# Substitutions in a minibinder against ribonuclease PH

The target is ribonuclease PH from Rhodopirellula baltica.

Target sequence: MNSATDSARPHDQIRPVEIECGYLESNPASVLYKSGKTIVLCTASVETNVPPWMEGRGKGWVTAEYNMLPGSTSPRKRRDRSGKVDGRTTEIQRLIGRSLRAIVDLHALGERSITVDCDVLQADGGTRTASITGGYIALSLAVSQLAAIPELDPPVDPTAVLRDSVAAISVGVIGEDVVLDLDYRLDSAADVDMNVIMTGSGRFIELQGTGEEATFDDVQLAELLRLGKIGIAELTKLQKAQLVTV

Starting binder: HDPLILLREETNEHGISAIVLRVGGTIIIIVYLLDEKGKDEFIIYFMPVEELGYVDDMVKELMQEVLDEKNR

Predicted complex (target, then binder):
């Protein structure tokens, strides 16, 4: 008996998503992304040059950073005041970075830099997948900012830079159930969890997973992927709707 | 119909394994760790064959990520 799946949310539905662009007055390429109780602030910062070590290569730079506010979890998350970044934070920002780069043509971006900062304000499971999904919106807004610079040479064409959209969602096996979009309670109860990162056009970028003594059968795998695709399609629709209104 | 071609297989000093496969126009990188007392972990990464020159860097990145998760 696993009471974690007794929740009211159907197993094939994502948590409610709320998206607010331009959240920071200081940077219009800022996105407050809420998935259920999980809240991540995704901010894309644009520079019209690259780091010195990349100069002259004719291509851009896109990277991500990730951190959690001390009050975003219980117990409190300590700030990284010693200069050391823990392994989980480093892992997550690498994941965000490579997920965003997978849909960017760096040569089309030219010698410009975009840093996407993903700051967790409230954690209830799925902070890394929320960061990717919200981070794409912030990235898209930043590319639009570059495209709007009239004297930029060479100019930026957003449709050449962003080859596709990207979204991410979790899926898991809890007892006999396969469940889409794991909040903290469901994730804690999962025997197997998997993150699914895909383009909006339906291509896989990355799958990552963990399992206690590693077993799910082919039927469960097919269901995990089916539910993952449902979640990605819904998130892609929400991203497109939001970017049209801004 | 596209044959699966094994391009690379390695295990590092931490017991983390990487397998690089090609299926048609896609490169698939599988990085995994089997932990006797803990959870097994895996990452499956998909990239176009045109980016074959970046495979070494990607394998290093994914192996480091699995190592960082293990040490959490």
């Amino acid at each position: 008996m696993n009471s974690a799946t007794d929740s009211a949310r159907p197993h094939d539905q994502i948590r409610p998503v709320e998206i607010e662009c331009g959240y920071l007055e200081s940077n219009p390429a800022s996105v407050l992304y809420k998935s259920g109780k999980t809240i991540v602030l995704c901010t894309a910062s644009v520079e019209t040059n690259v780091p010195p070590w990349m100069e002259g290569r004719g291509k851009g730079w896109v990277t991500a950073e990730y951190n959690m506010l001390p009050g975003s979890t219980s117990p409190r998350k300590r700030r990284d005041r010693s200069g050391k970044v823990d392994g989980r934070t480093t892992e997550i920002q690498r994941l965000i970075g490579r997920s965003l780069r997978a849909i960017v043509d760096l040569h089309a971006l030219g010698e410009r830099s975009i840093t996407v900062d993903c700051d967790v304000l409230q954690a209830d499971g799925g902070t890394r997948t929320a960061s990717i999904t919200g981070g794409y919106i912030a990235l898209s807004l930043a590319v639009s900012q570059l495209a709007a610079i009239p004297e930029l040479d060479p100019p930026v064409d957003p449709t050449a830079v962003l080859r596709d959209s990207v979204a991410a969602i979790s899926v898991g096996v809890i007892g006999e159930d396969v469940v889409l979009d794991l909040d903290y309670r469901l994730d804690s109860a999962a025997d197997v969890d998997m993150n699914v990162i895909m383009t909006g056009s339906g291509r896989f970028i990355e799958l990552q997973g963990t399992g206690e003594e590693a077993t799910f059968d082919d039927v469960q795998l097919a269901e995990l992927l089916r539910l993952g695709k449902i979640g990605i399609a819904e998130l892609t629709k929400l991203q497109k709707a939001q970017l049209v209104t801004v | 119909h596209d044959p699966l071609i094994l391009l690379r297989e390695e295990t590092n000093e931490h017991g983390i394994s990487a397998i690089v496969l090609r299926v048609g126009g896609t490169i698939i990188i599988i990085v995994y760790l089997l932990d006797e007392k803990g959870k097994d972990e895996f990452i499956i990464y998909f990239m176009p064959v045109e980016e074959l020159g970046y495979v070494d860097d990607m394998v290093k990145e994914l192996m480091q990520e699995v190592l960082d998760e293990k040490n959490r």

All structures and outcomes described here are computed predictions that no measurement has verified.

## F46I/L62W

The binder's F46, on strand 4, lies against target F204, I205 and L207 and shares a backbone hydrogen bond with I205. L62, on the binder's helix, only grazes target R98. F46I/L62W is annotated as strongly reducing predicted affinity, so the starting design remains the parent.

The variant cannot be placed reliably on the target. Isoleucine may cover too little of the hydrophobic patch, or tryptophan may crowd the helix, but their effects cannot be separated.

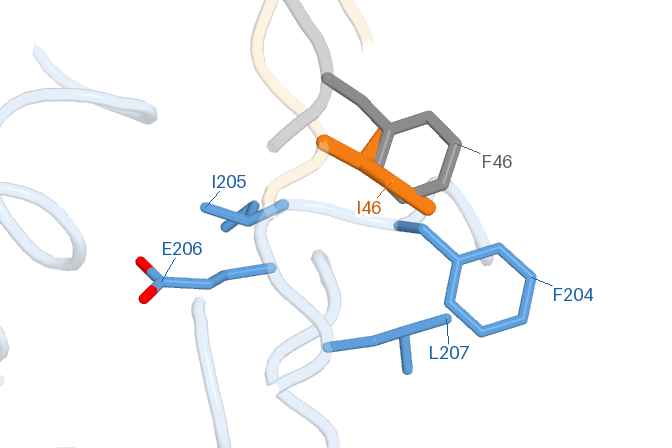
F46I beside target F204, I205, E206 and L207, with the old side chain gray, the new one orange and target residues blue. Here and below, any dashes link polar atoms that lie close in one sampled model; some don't hold up in repeat predictions, and the text doesn't count them.

## Y45H/R72W

Y45, on binder strand 4, rests on target R98 and E206, while the binder's terminal R72 sits against the similarly charged target R88. The change seems to help predicted binding, and this variant becomes the parent.

H45 keeps the R98 contact and hydrogen-bonds to E206, and W72 lies on target D86 and R88. Binder I43 also reaches target Q208, and binder E69 forms a salt bridge with R88. The new hydrogen bond and relief of charge repulsion could both contribute.

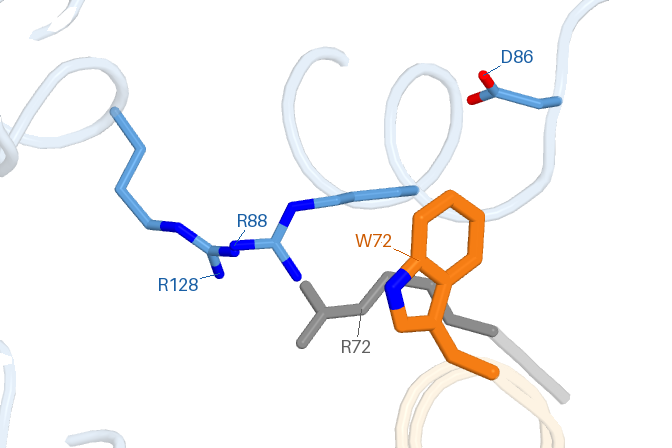
R72W beside target D86, R88 and R128.

## I43S/H45R

On binder strand 4, I43 touches target E206 and Q208, and H45 touches target R98 and hydrogen-bonds to E206. Once I43S/H45R is made, the binder is expected to grip far more loosely than the parent, which is kept.

No dependable bound structure emerges. Serine gives up nonpolar surface and arginine brings positive charge near R98, so either could be responsible.

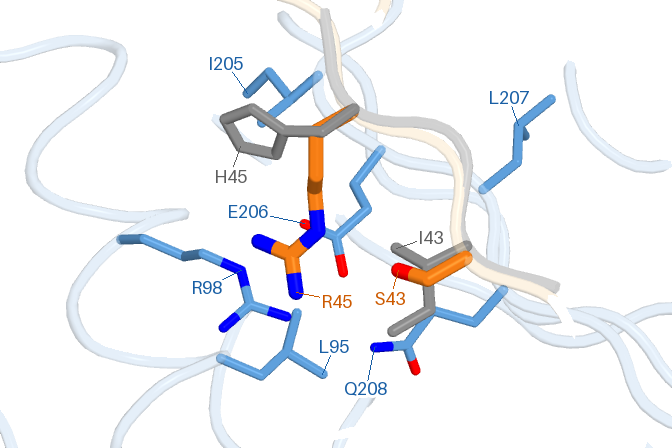
I43S/H45R laid onto the parent's pose, with target L95, R98 and I205 through Q208.

## F42N/H45M

The binder's F42, also on strand 4, contacts target M194, Q208 and G209, with a backbone hydrogen bond to G209. Binder H45 sits against target R98 and E206. The predicted annotation for F42N/H45M is strongly affinity-reducing, and the parent stays.

N42 retains only the G209 contacts, and M45 touches R98 without bonding to E206. Binder Y54 loses its hydrogen bond to target K59, and binder W72 leaves target D86. The cost may combine lost ring packing with lost polar contacts.

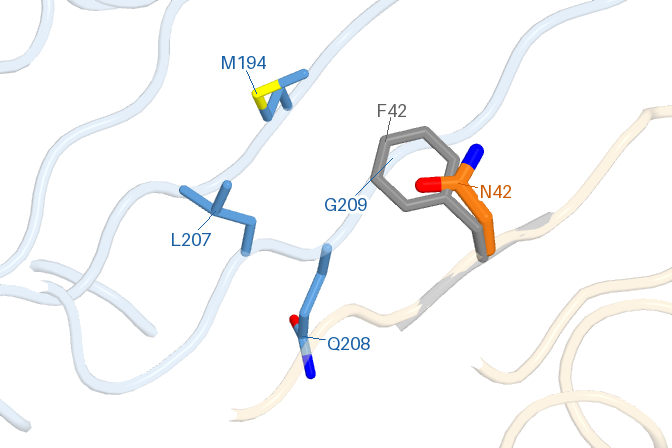
F42N beside target M194, L207, Q208 and G209.

## F42Q

This variant replaces only the binder's F42, whose contacts are target M194, Q208 and G209. The change seems to hurt modelled binding and is not carried forward.

Q42 keeps the backbone bond and packing at G209 but loses the other two partners. Binder E65 gains a hydrogen bond to Q208, while binder E41, Y54 and W72 lose contact with target T210, K59 and D86, respectively. Since the backbone bond survives, the phenyl ring probably supplies packing that a flexible polar amide cannot.

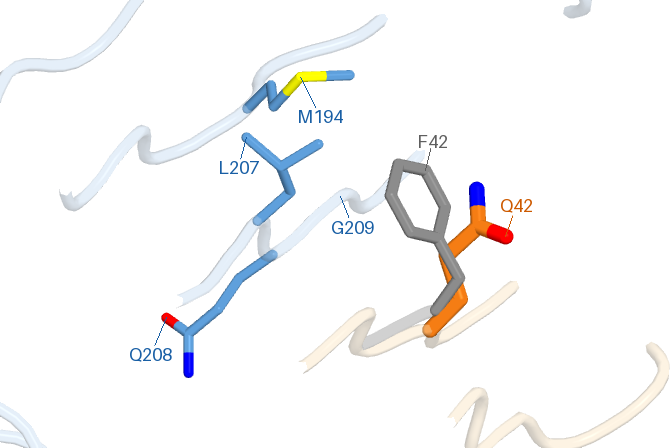
F42Q beside target M194, L207, Q208 and G209.

## H45D/F46A

In the parent, H45 meets target R98 and E206, and its strand neighbor F46 covers target F204, I205 and L207. With H45D/F46A, the binder is predicted to hold on much more weakly, so both substitutions are dropped.

The model gives no trustworthy placement. Aspartate might be repelled by E206, and alanine would leave the hydrophobic patch largely uncovered, but neither is tested alone.

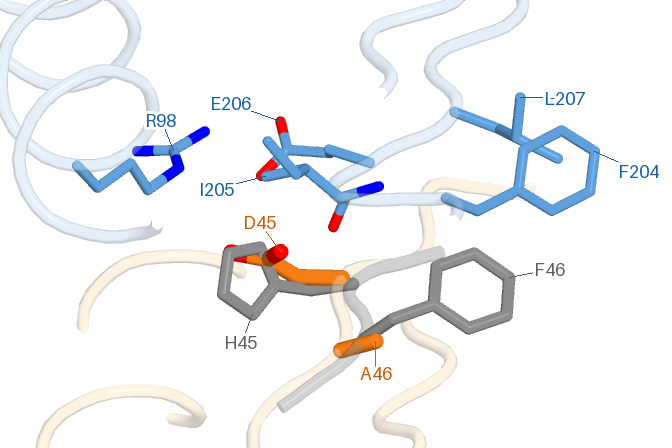
H45D/F46A laid onto the parent's pose, with target R98 and F204 through L207.

## F42R/I44A

Binder F42 lies on target M194, Q208 and G209. I44, on the same face of the binder's strand, touches target L207 and hydrogen-bonds to its backbone. F42R/I44A is classed as a large loss of predicted affinity, leaving the parent unchanged.

Both positions keep their backbone hydrogen bonds and lose their packing, while binder E65 gains a hydrogen bond to Q208. This suggests that strand pairing needs support from nonpolar side chains.

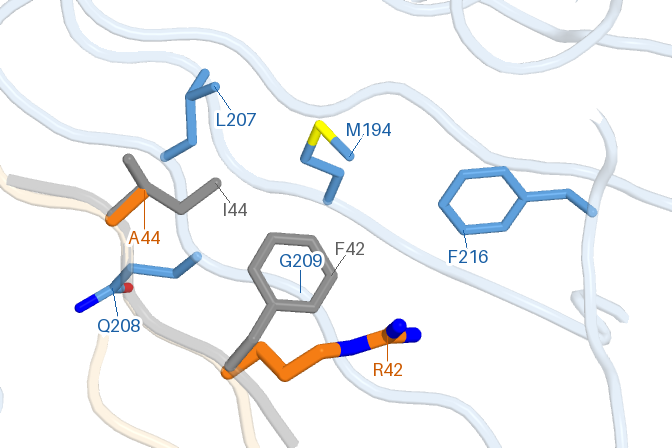
F42R/I44A beside target M194, L207, Q208, G209 and F216.

## E65D

E65, on the binder's helix, forms a salt bridge with target R98 but also presses against the negatively charged target E91. E65D appears to help predicted binding and joins the parent.

D65 bridges to both target R94 and R98, and still touches E91 without the close approach of like charges. Binder L62 and Q64 now rest on R98 and R94, respectively, although binder F42 loses target M194. The shorter side chain probably places the same charge better, toward the arginines and away from the glutamate's carboxylate.

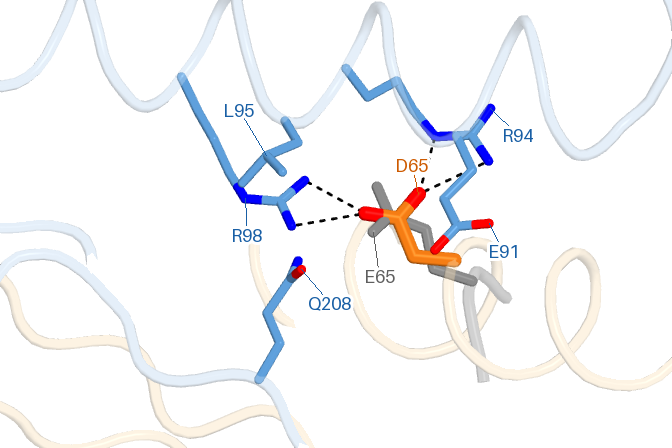
E65D beside target E91, R94, L95, R98 and Q208.

## F42H

The parent's F42 now touches target Q208 and G209. Once F42H is made, the computed grip is looser than the parent's, so phenylalanine stays.

H42 keeps the G209 contacts and adds a hydrogen bond to that residue's backbone, but loses Q208. A smaller, more polar ring apparently cannot replace phenylalanine, even with an extra bond.

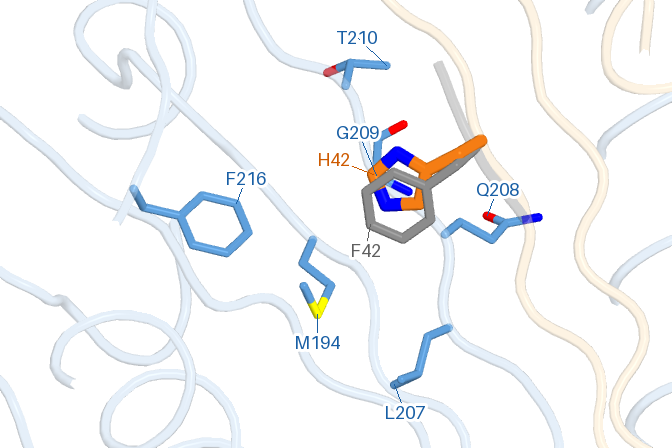
F42H beside target M194, L207 through T210, and F216.

## F42I/D65L

Binder F42 rests on target Q208 and G209, while D65 on the binder's helix touches target E91 and pairs with target R94 and R98. The predicted annotation for F42I/D65L is strongly affinity-reducing, and the variant is set aside.

I42 loses Q208, and L65 keeps only E91. Binder L62 and Q64 come off the arginines, and binder D68 loses its salt bridge to R94. Removing the charge plausibly loosens the helix's hold, though the missing ring may share the blame.

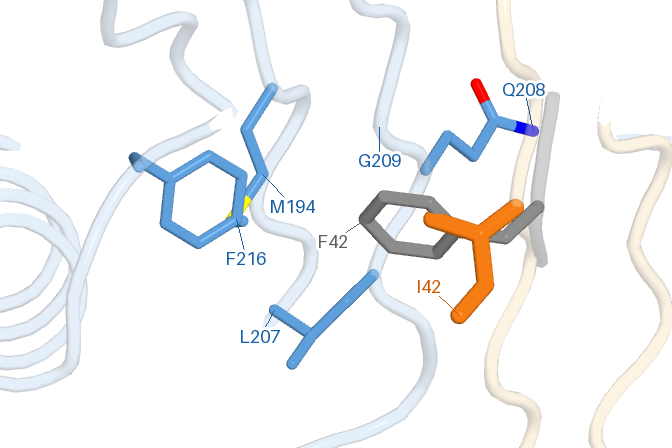
F42I beside target M194, L207, Q208, G209 and F216.

## E61D

E61, a helical turn from D65 in the binder, touches target R94 and forms a salt bridge with target R98. The E61D change seems to do essentially nothing to predicted binding, and the parent is retained.

D61 still touches R94, but the salt bridge disappears, as does binder L62's contact with R98. That bridge may be dispensable because D65 also pairs with R98.

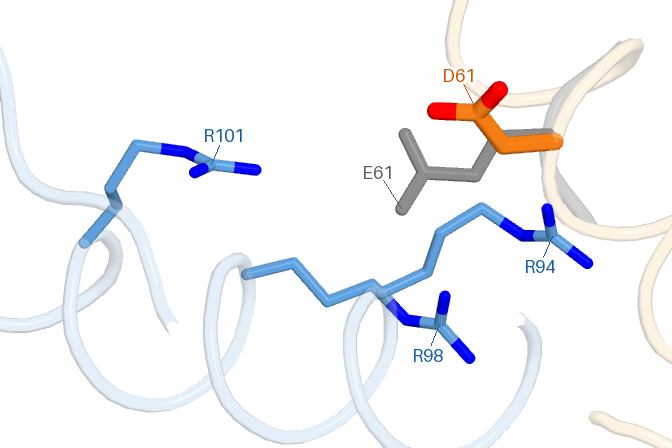
E61D beside target R94, R98 and R101.

## E41H/E51R

E41, on binder strand 4, lies against target T210, and E51, in a binder loop, just brushes target R163. With E41H/E51R, the binder is expected to grip about as tightly as the parent, and neither substitution is kept.

H41 hydrogen-bonds to T210, and binder K39 gains contact with target T210 and G211. R51 bonds to the backbone of target R101 but approaches the positive R163. Repulsion may offset the gains, or the new bonds may offer little over bonds to water.

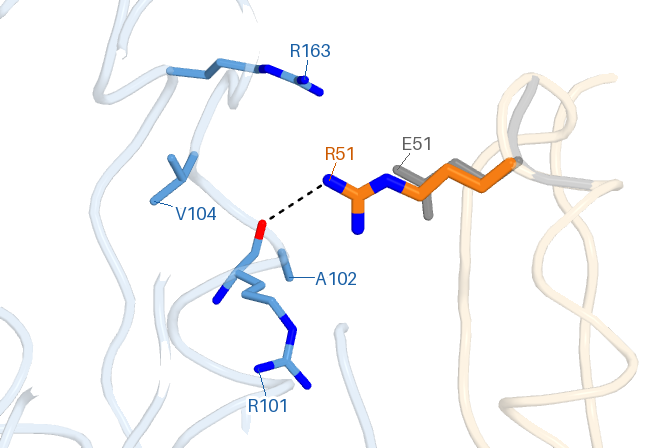
E51R beside target R101, A102, V104 and R163.

## D40L/E41Y

Near the start of binder strand 4, D40 makes a backbone hydrogen bond with target G211, and E41 touches target T210. D40L/E41Y is annotated as enhancing predicted affinity and becomes the parent.

L40 keeps the backbone bond and adds packing on target A214, while Y41 stays on T210. Binder K39 now touches T210, and binder F42 regains target M194. More nonpolar surface, and less negative charge near target E212 and E213, may explain the gain, which cannot be assigned to either substitution alone.

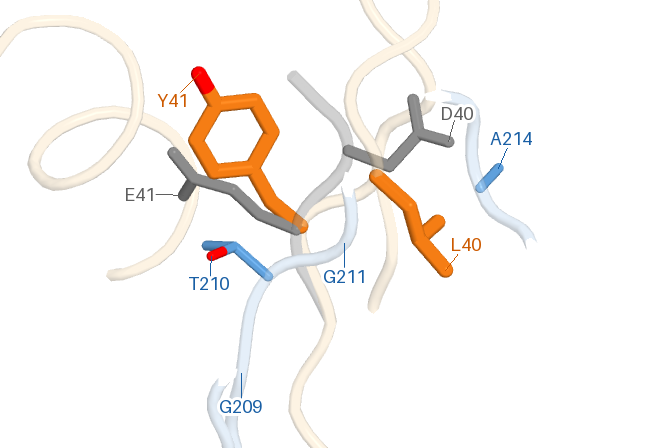
D40L/E41Y beside target G209, T210, G211 and A214.

## Q64E

Q64, on the binder's helix, leans on target R94. The Q64E change seems to leave modelled binding about where it is, and glutamine stays.

E64 turns the contact into a salt bridge. Binder D65 and D68 already pair with R94 in the parent, so another acid may have little to add.

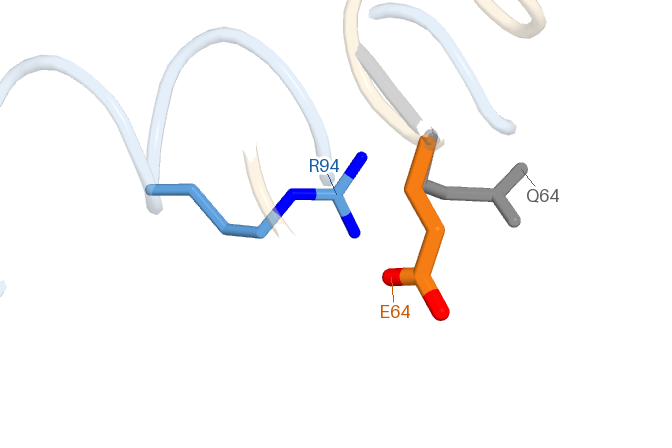
Q64E beside target R94.

## F46W

Binder F46 covers target F204, I205 and L207 and bonds to the I205 backbone. Once F46W is made, the predicted grip roughly matches that of the parent, which is kept.

W46 preserves these contacts and also reaches target E206. The patch appears to accept a larger aromatic ring without rewarding it.

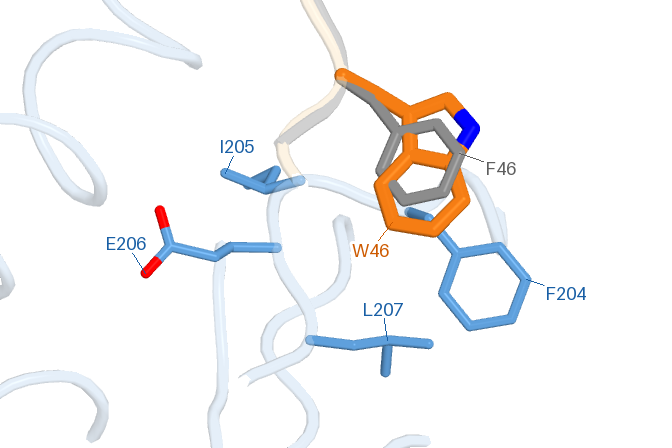
F46W beside target F204, I205, E206 and L207.

## K39H

K39, on binder strand 4, touches target T210 and forms a salt bridge with target E212. The predicted annotation for K39H is affinity-neutral, and lysine is retained.

H39 rests on E212 with neither the salt bridge nor the T210 contact, suggesting that these contribute little or that the new packing compensates.

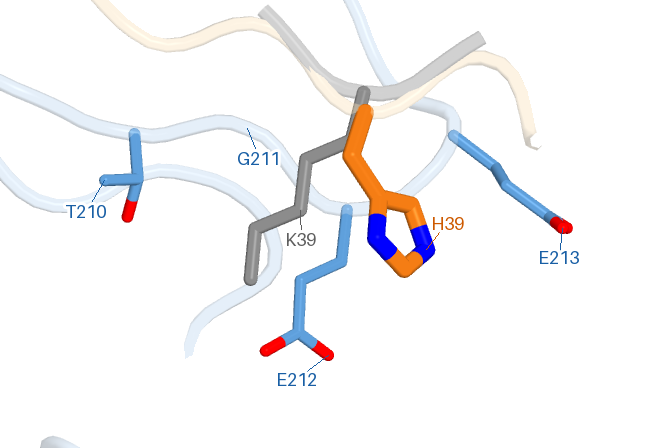
K39H beside target T210, G211, E212 and E213.

## D40L/E41Y/Y45H/E65D/R72W

The best design of the series carries these five substitutions and is predicted to bind far better than the starting binder.

Final binder: HDPLILLREETNEHGISAIVLRVGGTIIIIVYLLDEKGKLYFIIHFMPVEELGYVDDMVKELMQDVLDEKNW

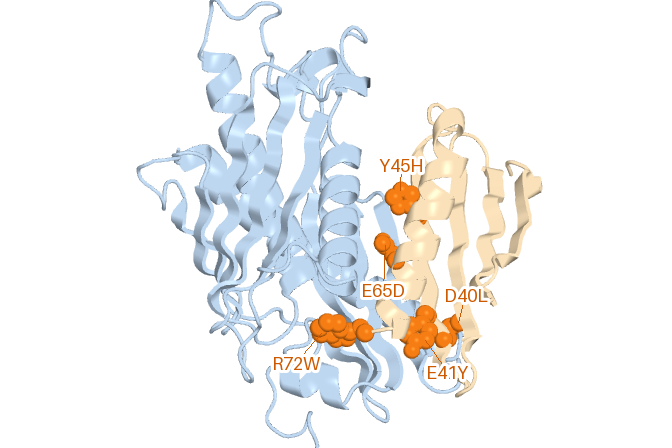
The whole final complex, with the target pale blue, the binder pale orange and side chains that differ from the start as orange spheres.

## What the target wants from a binder

The predictions favor a binder strand whose positions 38, 40, 42, 44 and 46 pair with the backbone of target E213, G211, G209, L207 and I205. Phenylalanine is preferred at binder position 42, where glutamine and histidine each weaken predicted binding. Position 46 suits phenylalanine or tryptophan over target F204, I205 and L207. The favored strand also has leucine and tyrosine at 40 and 41, isoleucines at 43 and 44, and a histidine at 45 that bonds to target E206, although the evidence for these comes only from paired substitutions.

On the binder's helix, the predictions favor acids facing target R94 and R98, particularly a short aspartate at 65 that reaches both while keeping its charge clear of target E91. Tryptophan at binder position 72 is favored over arginine beside target R88, at least together with H45. The substitutions tried at binder positions 39, 61 and 64 make little difference, so a salt bridge gained or lost need not change predicted affinity.

The predictions argue against polar replacements for binder F42, and against combinations that shrink the hydrophobic side chains at 43, 44 or 46, put a charged residue at 45, or remove the acid at 65.